How does a protein grip a surface where aromatic rings and small aliphatic side chains lie beside arginines and a flexible, glycine-ended tail? It has to cover the greasy parts without stranding the charges. That is the problem posed by our target, the sulfur carrier subunit of bacterial molybdopterin synthase, and our binder is a nanobody. All the structures are generated by a model, and every effect on binding is predicted from those interfaces rather than measured.

Here is the target: MKISVRLFGTLGRNRPDYEPAATGFEIEIPENAKVGDLLAHLKIVESDRAVVAINARVLKPDDILPSGAVVHVFQSVFGG

And here is the starting nanobody: QVQLQESGGGLVQAGGSLRLSCAASGSIRGMHILGWYRQAPGKLRELVAAIIEGEPPVYADSVKGRFTISRDNAKNTVYLQMNSLKAEDTAVYYCNALRETYEGDYNYWGQGTQVTVSS

Co-folded model of the target and the binder:
């Protein structure tokens, strides 16, 4: 299934396929993938303190990603 | 450089309301994310609510329907209206503003304001 991802803060840095301040990028992931599977695919580790939001809701790693989702990923703690 | 200063915290009984304000020393127009986070003793800082540019506001499940984030660009201020407060809402509340640019990120945090909800 296809989903759109927008990364914020340092999560988007040093990614060759990601342009900061852009509308995000599209990825292909397995059907019924969880939020945790997405974070692993993006190589976002627990120390990044990522917050995942879809449809105005904060999601947890065990939540299922809806097909065609627009996913916003940002950090809850992050140096200035 | 933008500085953020929270106000409006305090002691309130369960079921009560508070309105937090976050005054910025510069323009909040053009910020990609404006948000409120909270940290209770012994817990990690968690997102409470955020305004993401071009999107409806985002809320944590624990506060949805009770809290409302808003902003006033003319006053360079972000608000968090907190209704139906519970003891579990006791925490230090932090304001956050993020602007991404091609050359780097500008990420600003306030110093926090204590909210204490007595049961």

Numbering runs sequentially along each chain, not by an antibody scheme, and residues are the binder's unless I assign them to the target. At the outset, His32, Ile33, Ile52, Leu98 and Glu100 gather around target Phe8. Framework Leu47 lies against target Val51 and Phe74, and Asp105 forms a salt bridge with target Arg13. Each mutant is built on, and compared with, the best design so far, which I call the parent sequence.

We begin with p.His32Asn/p.Val58Met, and predicted affinity increases. In CDR1, Asn32 rests on target Phe8 as histidine did. In CDR2, Met58 keeps valine's contacts with target Ala53 and Ala56 but trades target Arg57 for Phe74, plausibly because a longer, flexible side chain can reach the ring. Elsewhere, Glu100 gains a salt bridge to target Arg6. We cannot divide the credit, and both swaps go forward.

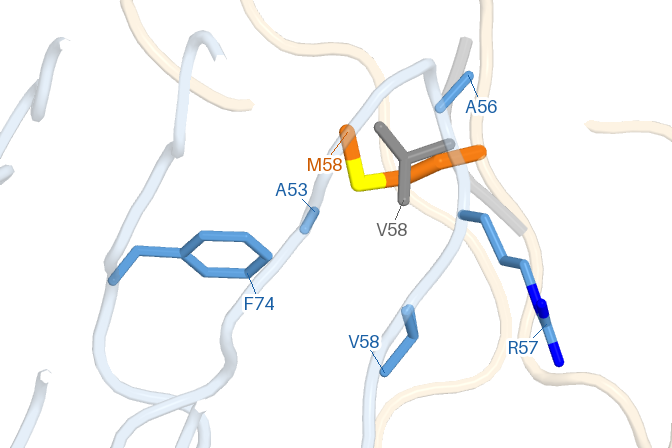
The p.Val58Met swap, with the old side chain in gray, the new in orange, and target residues including Ala53, Ala56 and Phe74 in blue. Throughout, dashed lines are the polar contacts of just the one model drawn; a bond that most other predictions lack is treated as absent in the text.

Next, p.Glu55Asp/p.Met58Val/p.Leu98Tyr is strongly disfavored by the calculation. In the parent sequence, Glu55 meets target His72, Met58 reaches target Phe74, and Leu98 lies by target Phe8. Two side chains shrink while one grows, but the mutant cannot be placed reliably, so the cause stays open.

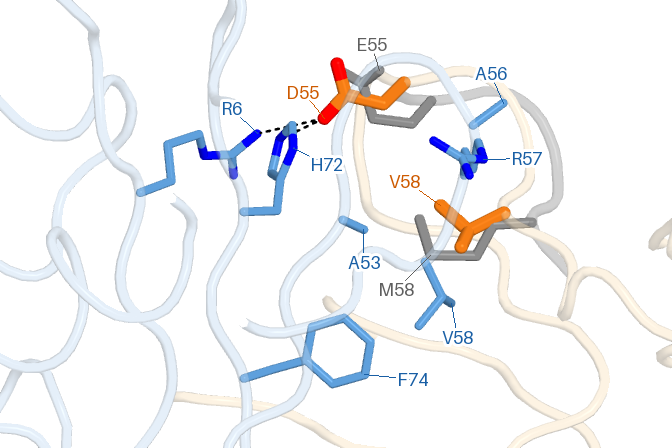
The p.Glu55Asp/p.Met58Val swaps beside target Ala53, Ala56, His72 and Phe74.

With p.Glu55Thr alone, predicted binding is weaker. Glutamate lies against target His72, whereas threonine only grazes it, suggesting that the short, branched side chain lacks the reach. Over in CDR3, Asp105 also loses its packing against target Arg13 and a hydrogen bond to the backbone of target Thr10.

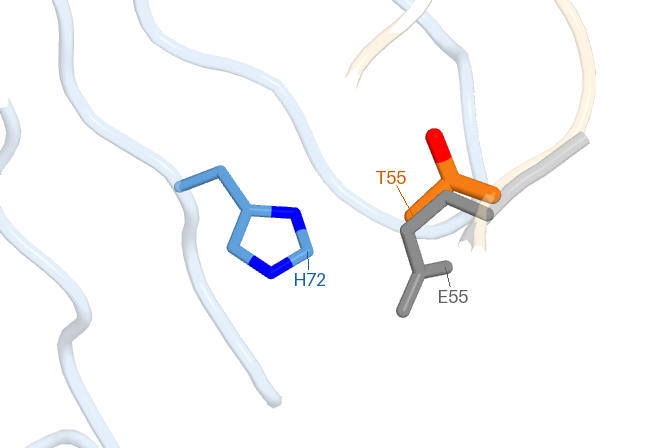
The p.Glu55Thr swap next to target His72.

Now take p.Ile33Leu/p.Ile52Tyr/p.Thr101Gln: the modelled interaction gets much weaker. Both isoleucines had touched target Phe8 and Phe74, while the backbone of Thr101 hydrogen-bonded to target Arg13. No trustworthy complex emerges. Reshaping two side chains that fit against the same rings may spoil the fit, though the CDR3 swap could also contribute.

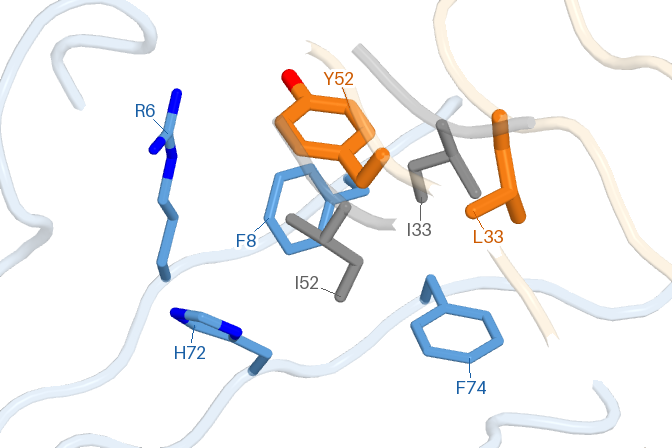
The p.Ile33Leu/p.Ile52Tyr swaps with target Phe8, His72 and Phe74.

For p.Asn32Val/p.Tyr59Asp/p.Gly104Ala, predicted binding is stronger. Val32 keeps the contact with target Phe8, Asp59 remains at the fringe near target Val58, and Ala104 preserves glycine's backbone hydrogen bond to target Arg13. These similar contacts do not explain the gain. Valine may suit a nonpolar ring better, and alanine may steady the loop, but neither is tested alone. All three join the parent sequence.

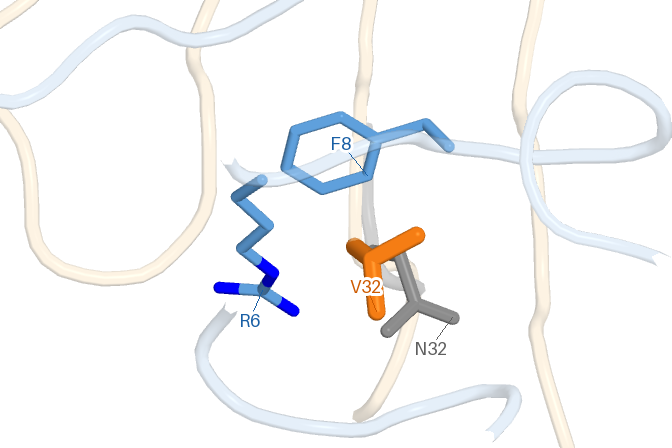
The p.Asn32Val swap near target Arg6 and Phe8.

The mutant p.Thr101Phe/p.Tyr102Asp/p.Ala104Glu is heavily disfavored by the calculation. All three original residues hydrogen-bond to target Arg13 through their backbones. Acids near an arginine sound attractive, but backbone bonds depend on loop shape, which these swaps may disturb. The modelled arrangement is too uncertain to check.

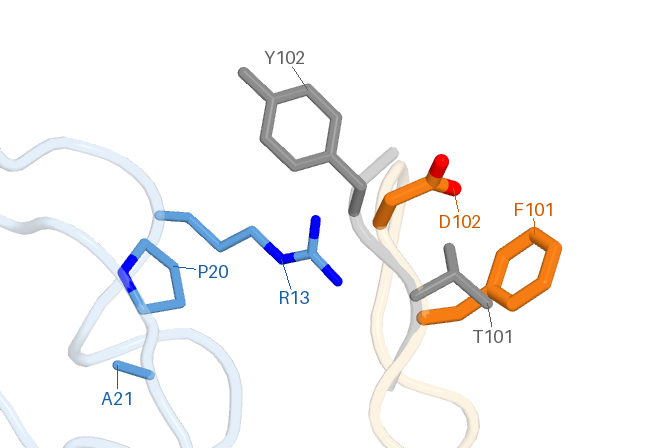
The p.Thr101Phe/p.Tyr102Asp swaps alongside target Arg13, Pro20 and Ala21.

With p.Asp59Tyr/p.Asn96Ile/p.Thr101Met, predicted affinity decreases sharply. Position 59 returns to its earlier tyrosine, Asn96 had no persistent target contact, and Thr101 offered its backbone to target Arg13. Replacing two small polar CDR3 residues with hydrophobic ones might alter the loop, but there is no dependable complex to inspect.

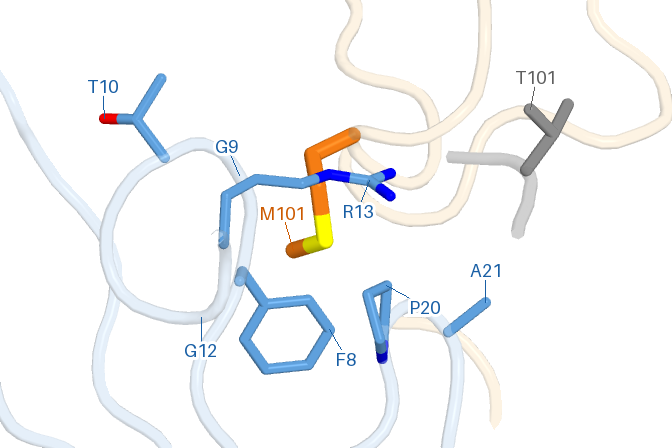
The p.Thr101Met swap, overlaid on the parent's pose, near target Gly9, Arg13 and Pro20.

What about p.Met58Val/p.Ala104Gly/p.Asn107Pro? Predicted binding is far weaker. Val58 still covers target Ala53 and Ala56, but Pro107 loses asparagine's light touch on target Phe78. Positions 101 and 104 give up their backbone bonds to target Arg13, and Glu100 releases target Phe8 and Gly9. Glycine at 104 made its bond in an earlier parent, so I suspect the combination, with proline constraining the backbone, rearranges CDR3.

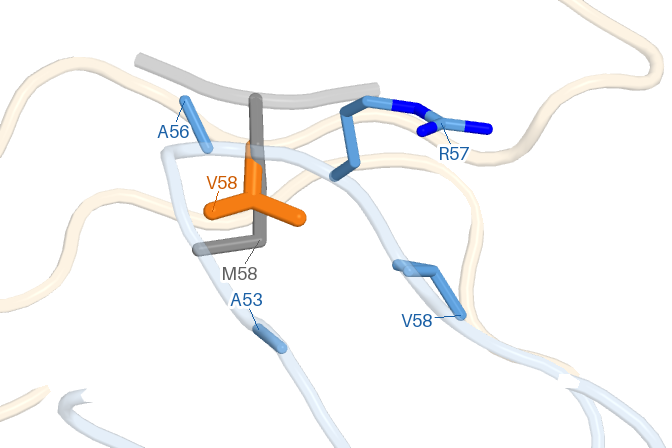
The binder's p.Met58Val swap facing target Ala53, Ala56, Arg57 and Val58.

The single swap p.Asn96Leu makes the modelled interaction much weaker. Asn96 has no stable contact with the target, yet the mutant finds no convincing placement, so direct contacts cannot explain this. Perhaps the polar amide supports the base of CDR3, which would also fit the result for the mutant containing Ile96.

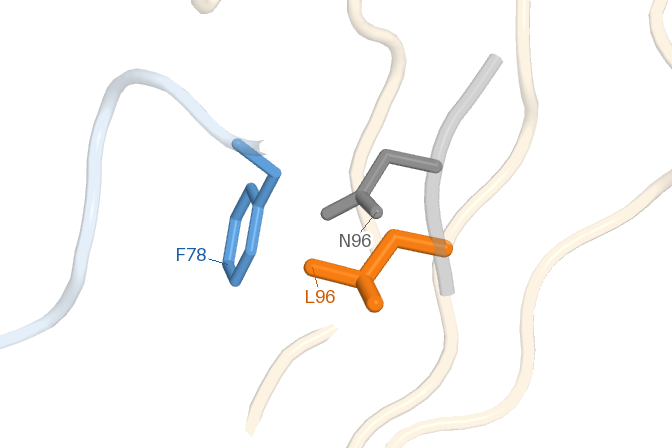
The p.Asn96Leu swap, shown with target Phe78.

Next comes p.Leu98Tyr/p.Glu100Leu/p.Asn107Tyr, and predicted affinity decreases steeply. Leu98 and Asn107 had only glancing contacts, while Glu100 lay on target Phe8 and hydrogen-bonded to the backbone of target Gly9. A leucine side chain cannot make that bond, and two new rings need room. Without a reliable structure, either could be responsible.

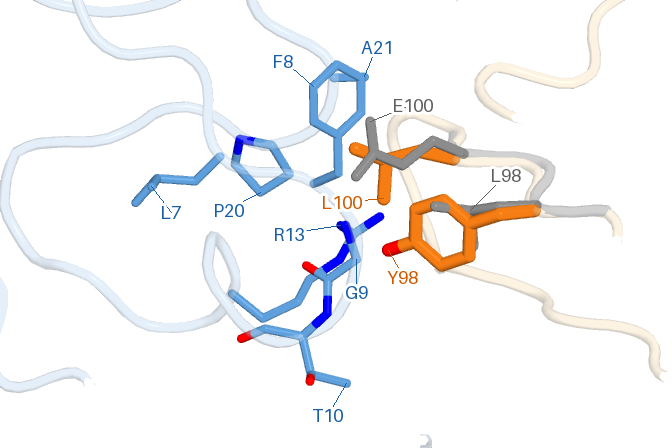
The p.Leu98Tyr/p.Glu100Leu swaps, superimposed on the parent's pose, with target Phe8, Gly9 and Arg13.

We turn to p.Ile33Val/p.Leu98His/p.Ala104Tyr, which is strongly disfavored by the calculation. It trims the isoleucine touching target Phe8 and Phe74, puts a polar ring near target Phe8, and adds bulk where the backbone meets target Arg13. Each is a possible cost, but the binding geometry is unresolved.

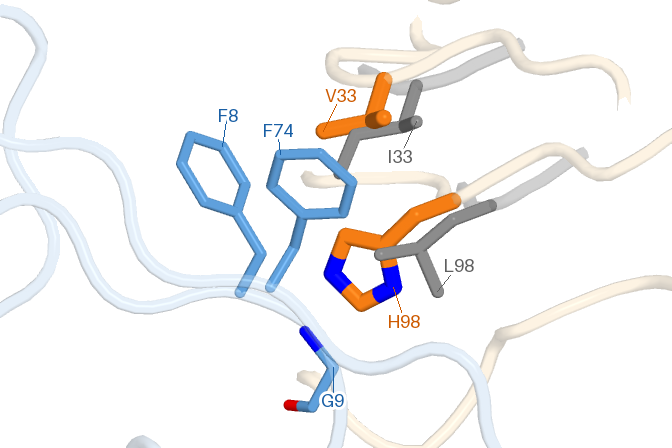
The p.Ile33Val/p.Leu98His swaps around target Phe8, Gly9 and Phe74.

For p.Val32Gly/p.Asp105Asn/p.Asn107Asp, predicted binding is much weaker. Lacking a side chain, Gly32 hardly reaches target Phe8. Neutral Asn105 loses the salt bridge to target Arg13 along with its packing, and Asp107 merely brushes target Gly79. Ile52 also comes away from target Phe8 and Phe74. Both nonpolar coverage and charge pairing seem to suffer.

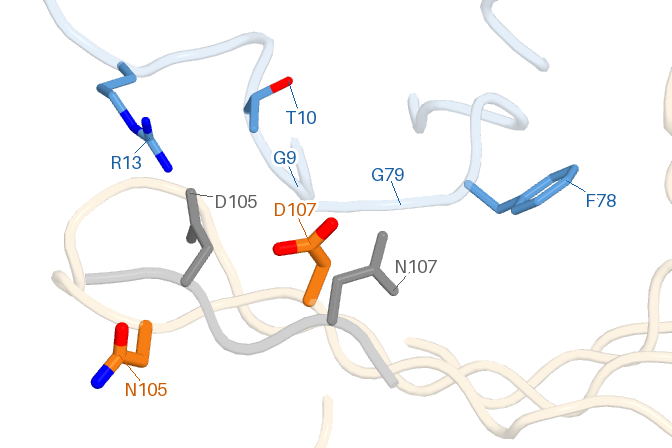
The p.Asp105Asn/p.Asn107Asp swaps with target Gly9, Arg13, Phe78 and Gly79.

With p.Pro57Val/p.Glu103Lys, the modelled interaction gets weaker. Val57 sits more fully against target Ala56 than proline did, but Lys103 loses glutamate's faint contact with target Arg13, possibly through charge repulsion. The binder shifts, gaining framework contacts with target Val77 and Phe78 while Leu47 leaves target Val51 and Ile52 leaves target Phe8. The new contacts apparently do not compensate.

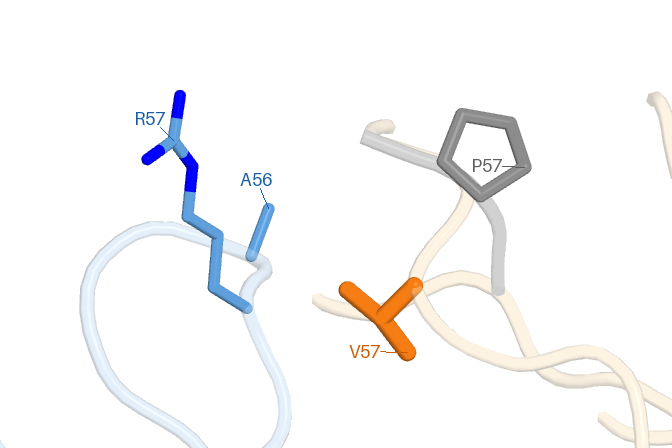
The p.Pro57Val swap by target Ala56 and Arg57, with the old binder overlaid on the new pose.

Now p.Ala50Asp/p.Tyr102Trp: predicted affinity decreases greatly. Ala50 sits at the edge of target Phe74, where aspartate would bring a charge to a nonpolar ring. Tryptophan enlarges a residue whose backbone bonds to target Arg13. Either might disrupt the interface, and the model settles on no credible arrangement.

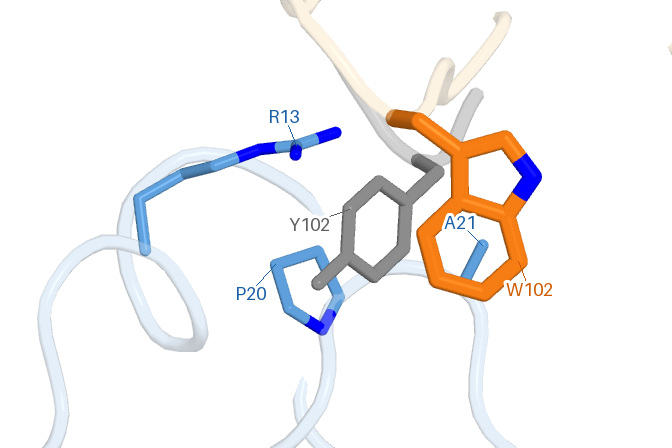
The p.Tyr102Trp swap, placed on the parent's pose, near target Arg13, Pro20 and Ala21.

The pair p.Glu55Asp/p.Met58Val is disfavored by the calculation. Asp55 keeps contact with target His72 and even adds a hydrogen bond, while Val58 retains target Ala53 and Ala56 and picks up target Arg57. The cost may lie nearby, since Pro56 leaves target Ala56 and Asp61 loses its salt bridge to target Lys60. This pair fared far worse alongside Tyr98, which casts suspicion on that tyrosine, although the parent sequence differed.

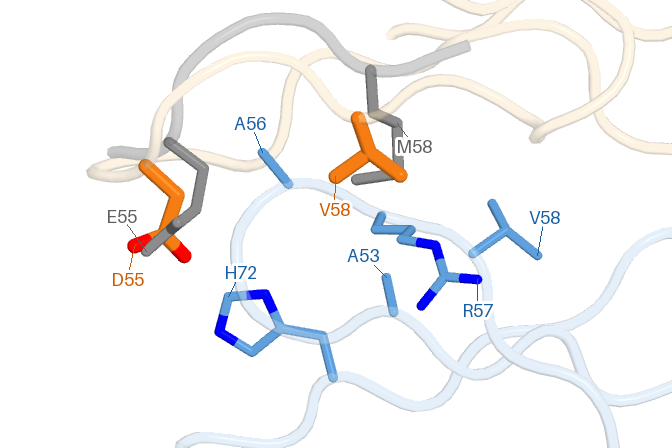
The p.Glu55Asp/p.Met58Val swaps opposite target Ala53, Ala56, Arg57 and His72.

In p.Tyr102Asp/p.Asp105Gln, the modelled interaction gets far weaker. Gln105 still touches target Gly9 but cannot form a salt bridge with target Arg13. Positions 102 and 104 also lose their backbone bonds to that arginine. An acid at 102 evidently does not stand in for one at 105, suggesting that placement matters more than net charge.

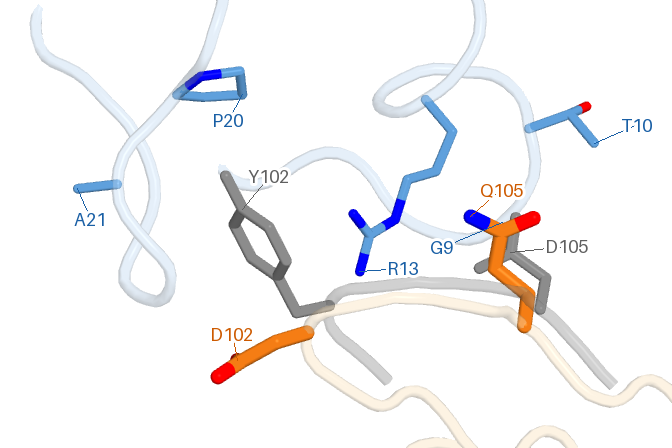
The p.Tyr102Asp/p.Asp105Gln swaps beside target Gly9, Arg13 and Pro20.

With p.Leu98Phe, predicted affinity increases. Leucine only skimmed target Phe8 and Gly9, whereas phenylalanine sits against both. Its broad ring probably fills spare space without the polar groups of tyrosine or histidine, each tried only in combinations. Tyr102 gains contact with target Pro20, although some contacts go, including the hydrogen bond from Tyr37 to the backbone of target Gln75. Phe98 enters the parent sequence.

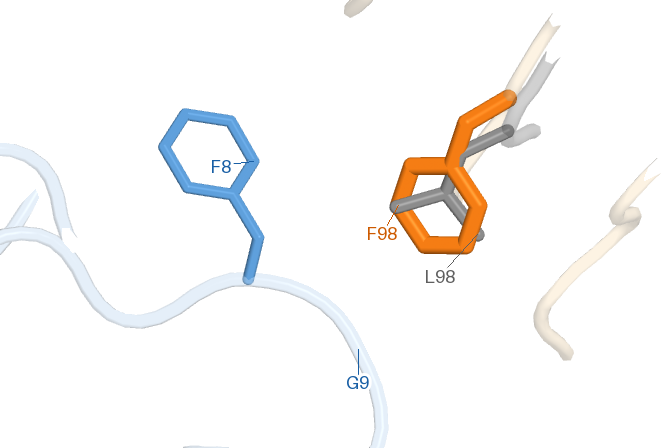
The p.Leu98Phe swap with target Phe8 and Gly9.

With p.Glu100Tyr, predicted binding is far weaker. Glutamate lay against target Phe8 and Ala21 and hydrogen-bonded to the backbone of target Gly9. The mutant has no well-defined binding mode, but I infer that a bulky, rigid ring cannot reproduce that combination of slender chain and polar tip.

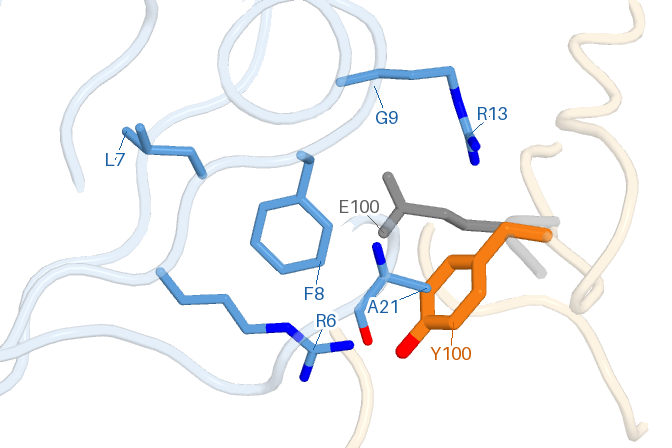
The p.Glu100Tyr swap, overlaid on the parent's pose, among target Arg6, Phe8, Gly9 and Ala21.

The best design overall therefore carries p.His32Val/p.Val58Met/p.Tyr59Asp/p.Leu98Phe/p.Gly104Ala. Its predicted binding is far stronger than that of the starting nanobody, and its interface is modelled with confidence.

Here is its sequence: QVQLQESGGGLVQAGGSLRLSCAASGSIRGMVILGWYRQAPGKLRELVAAIIEGEPPMDADSVKGRFTISRDNAKNTVYLQMNSLKAEDTAVYYCNAFRETYEADYNYWGQGTQVTVSS

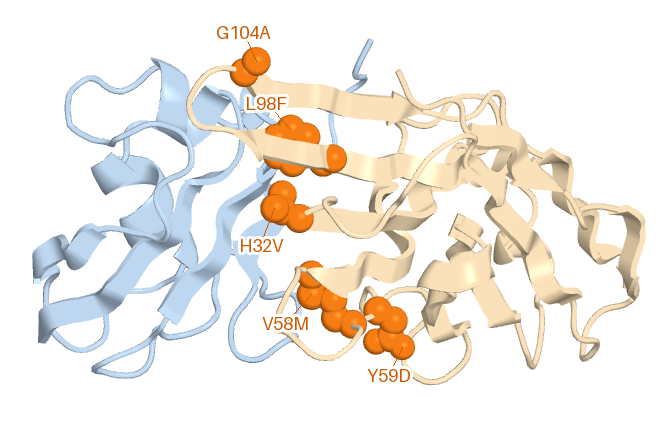
The final complex, with the target in pale blue, the binder in pale orange, and side chains that differ from the start as orange spheres.

So what does this target want? The predictions favor a fitted nonpolar cover for target Phe8 and Phe74: valine at 32, isoleucines at 33 and 52, leucine at 47 and phenylalanine at 98. They favor designs that extend this cover to target Ala53 and Ala56 with Met58, and that keep the long Glu55 against target His72. In the final model, framework Tyr37 and Arg45 hold the target's tail and Asp61 pairs with target Lys60, though none of these was varied.

On the polar side, the predictions favor Glu100 against the backbone of target Gly9, and a CDR3 that surrounds target Arg13 with the charge of Asp105 and the backbones of residues 101, 102 and 104. They argue against threonine at 55, tyrosine at 100 and a hydrophobic replacement for Asn96, even though that residue makes no lasting contact. Less certainly, because the swaps came in groups, they discourage moving the acid from 105, adding proline at 107, and putting charge or ill-fitting bulk against the target's aromatic rings.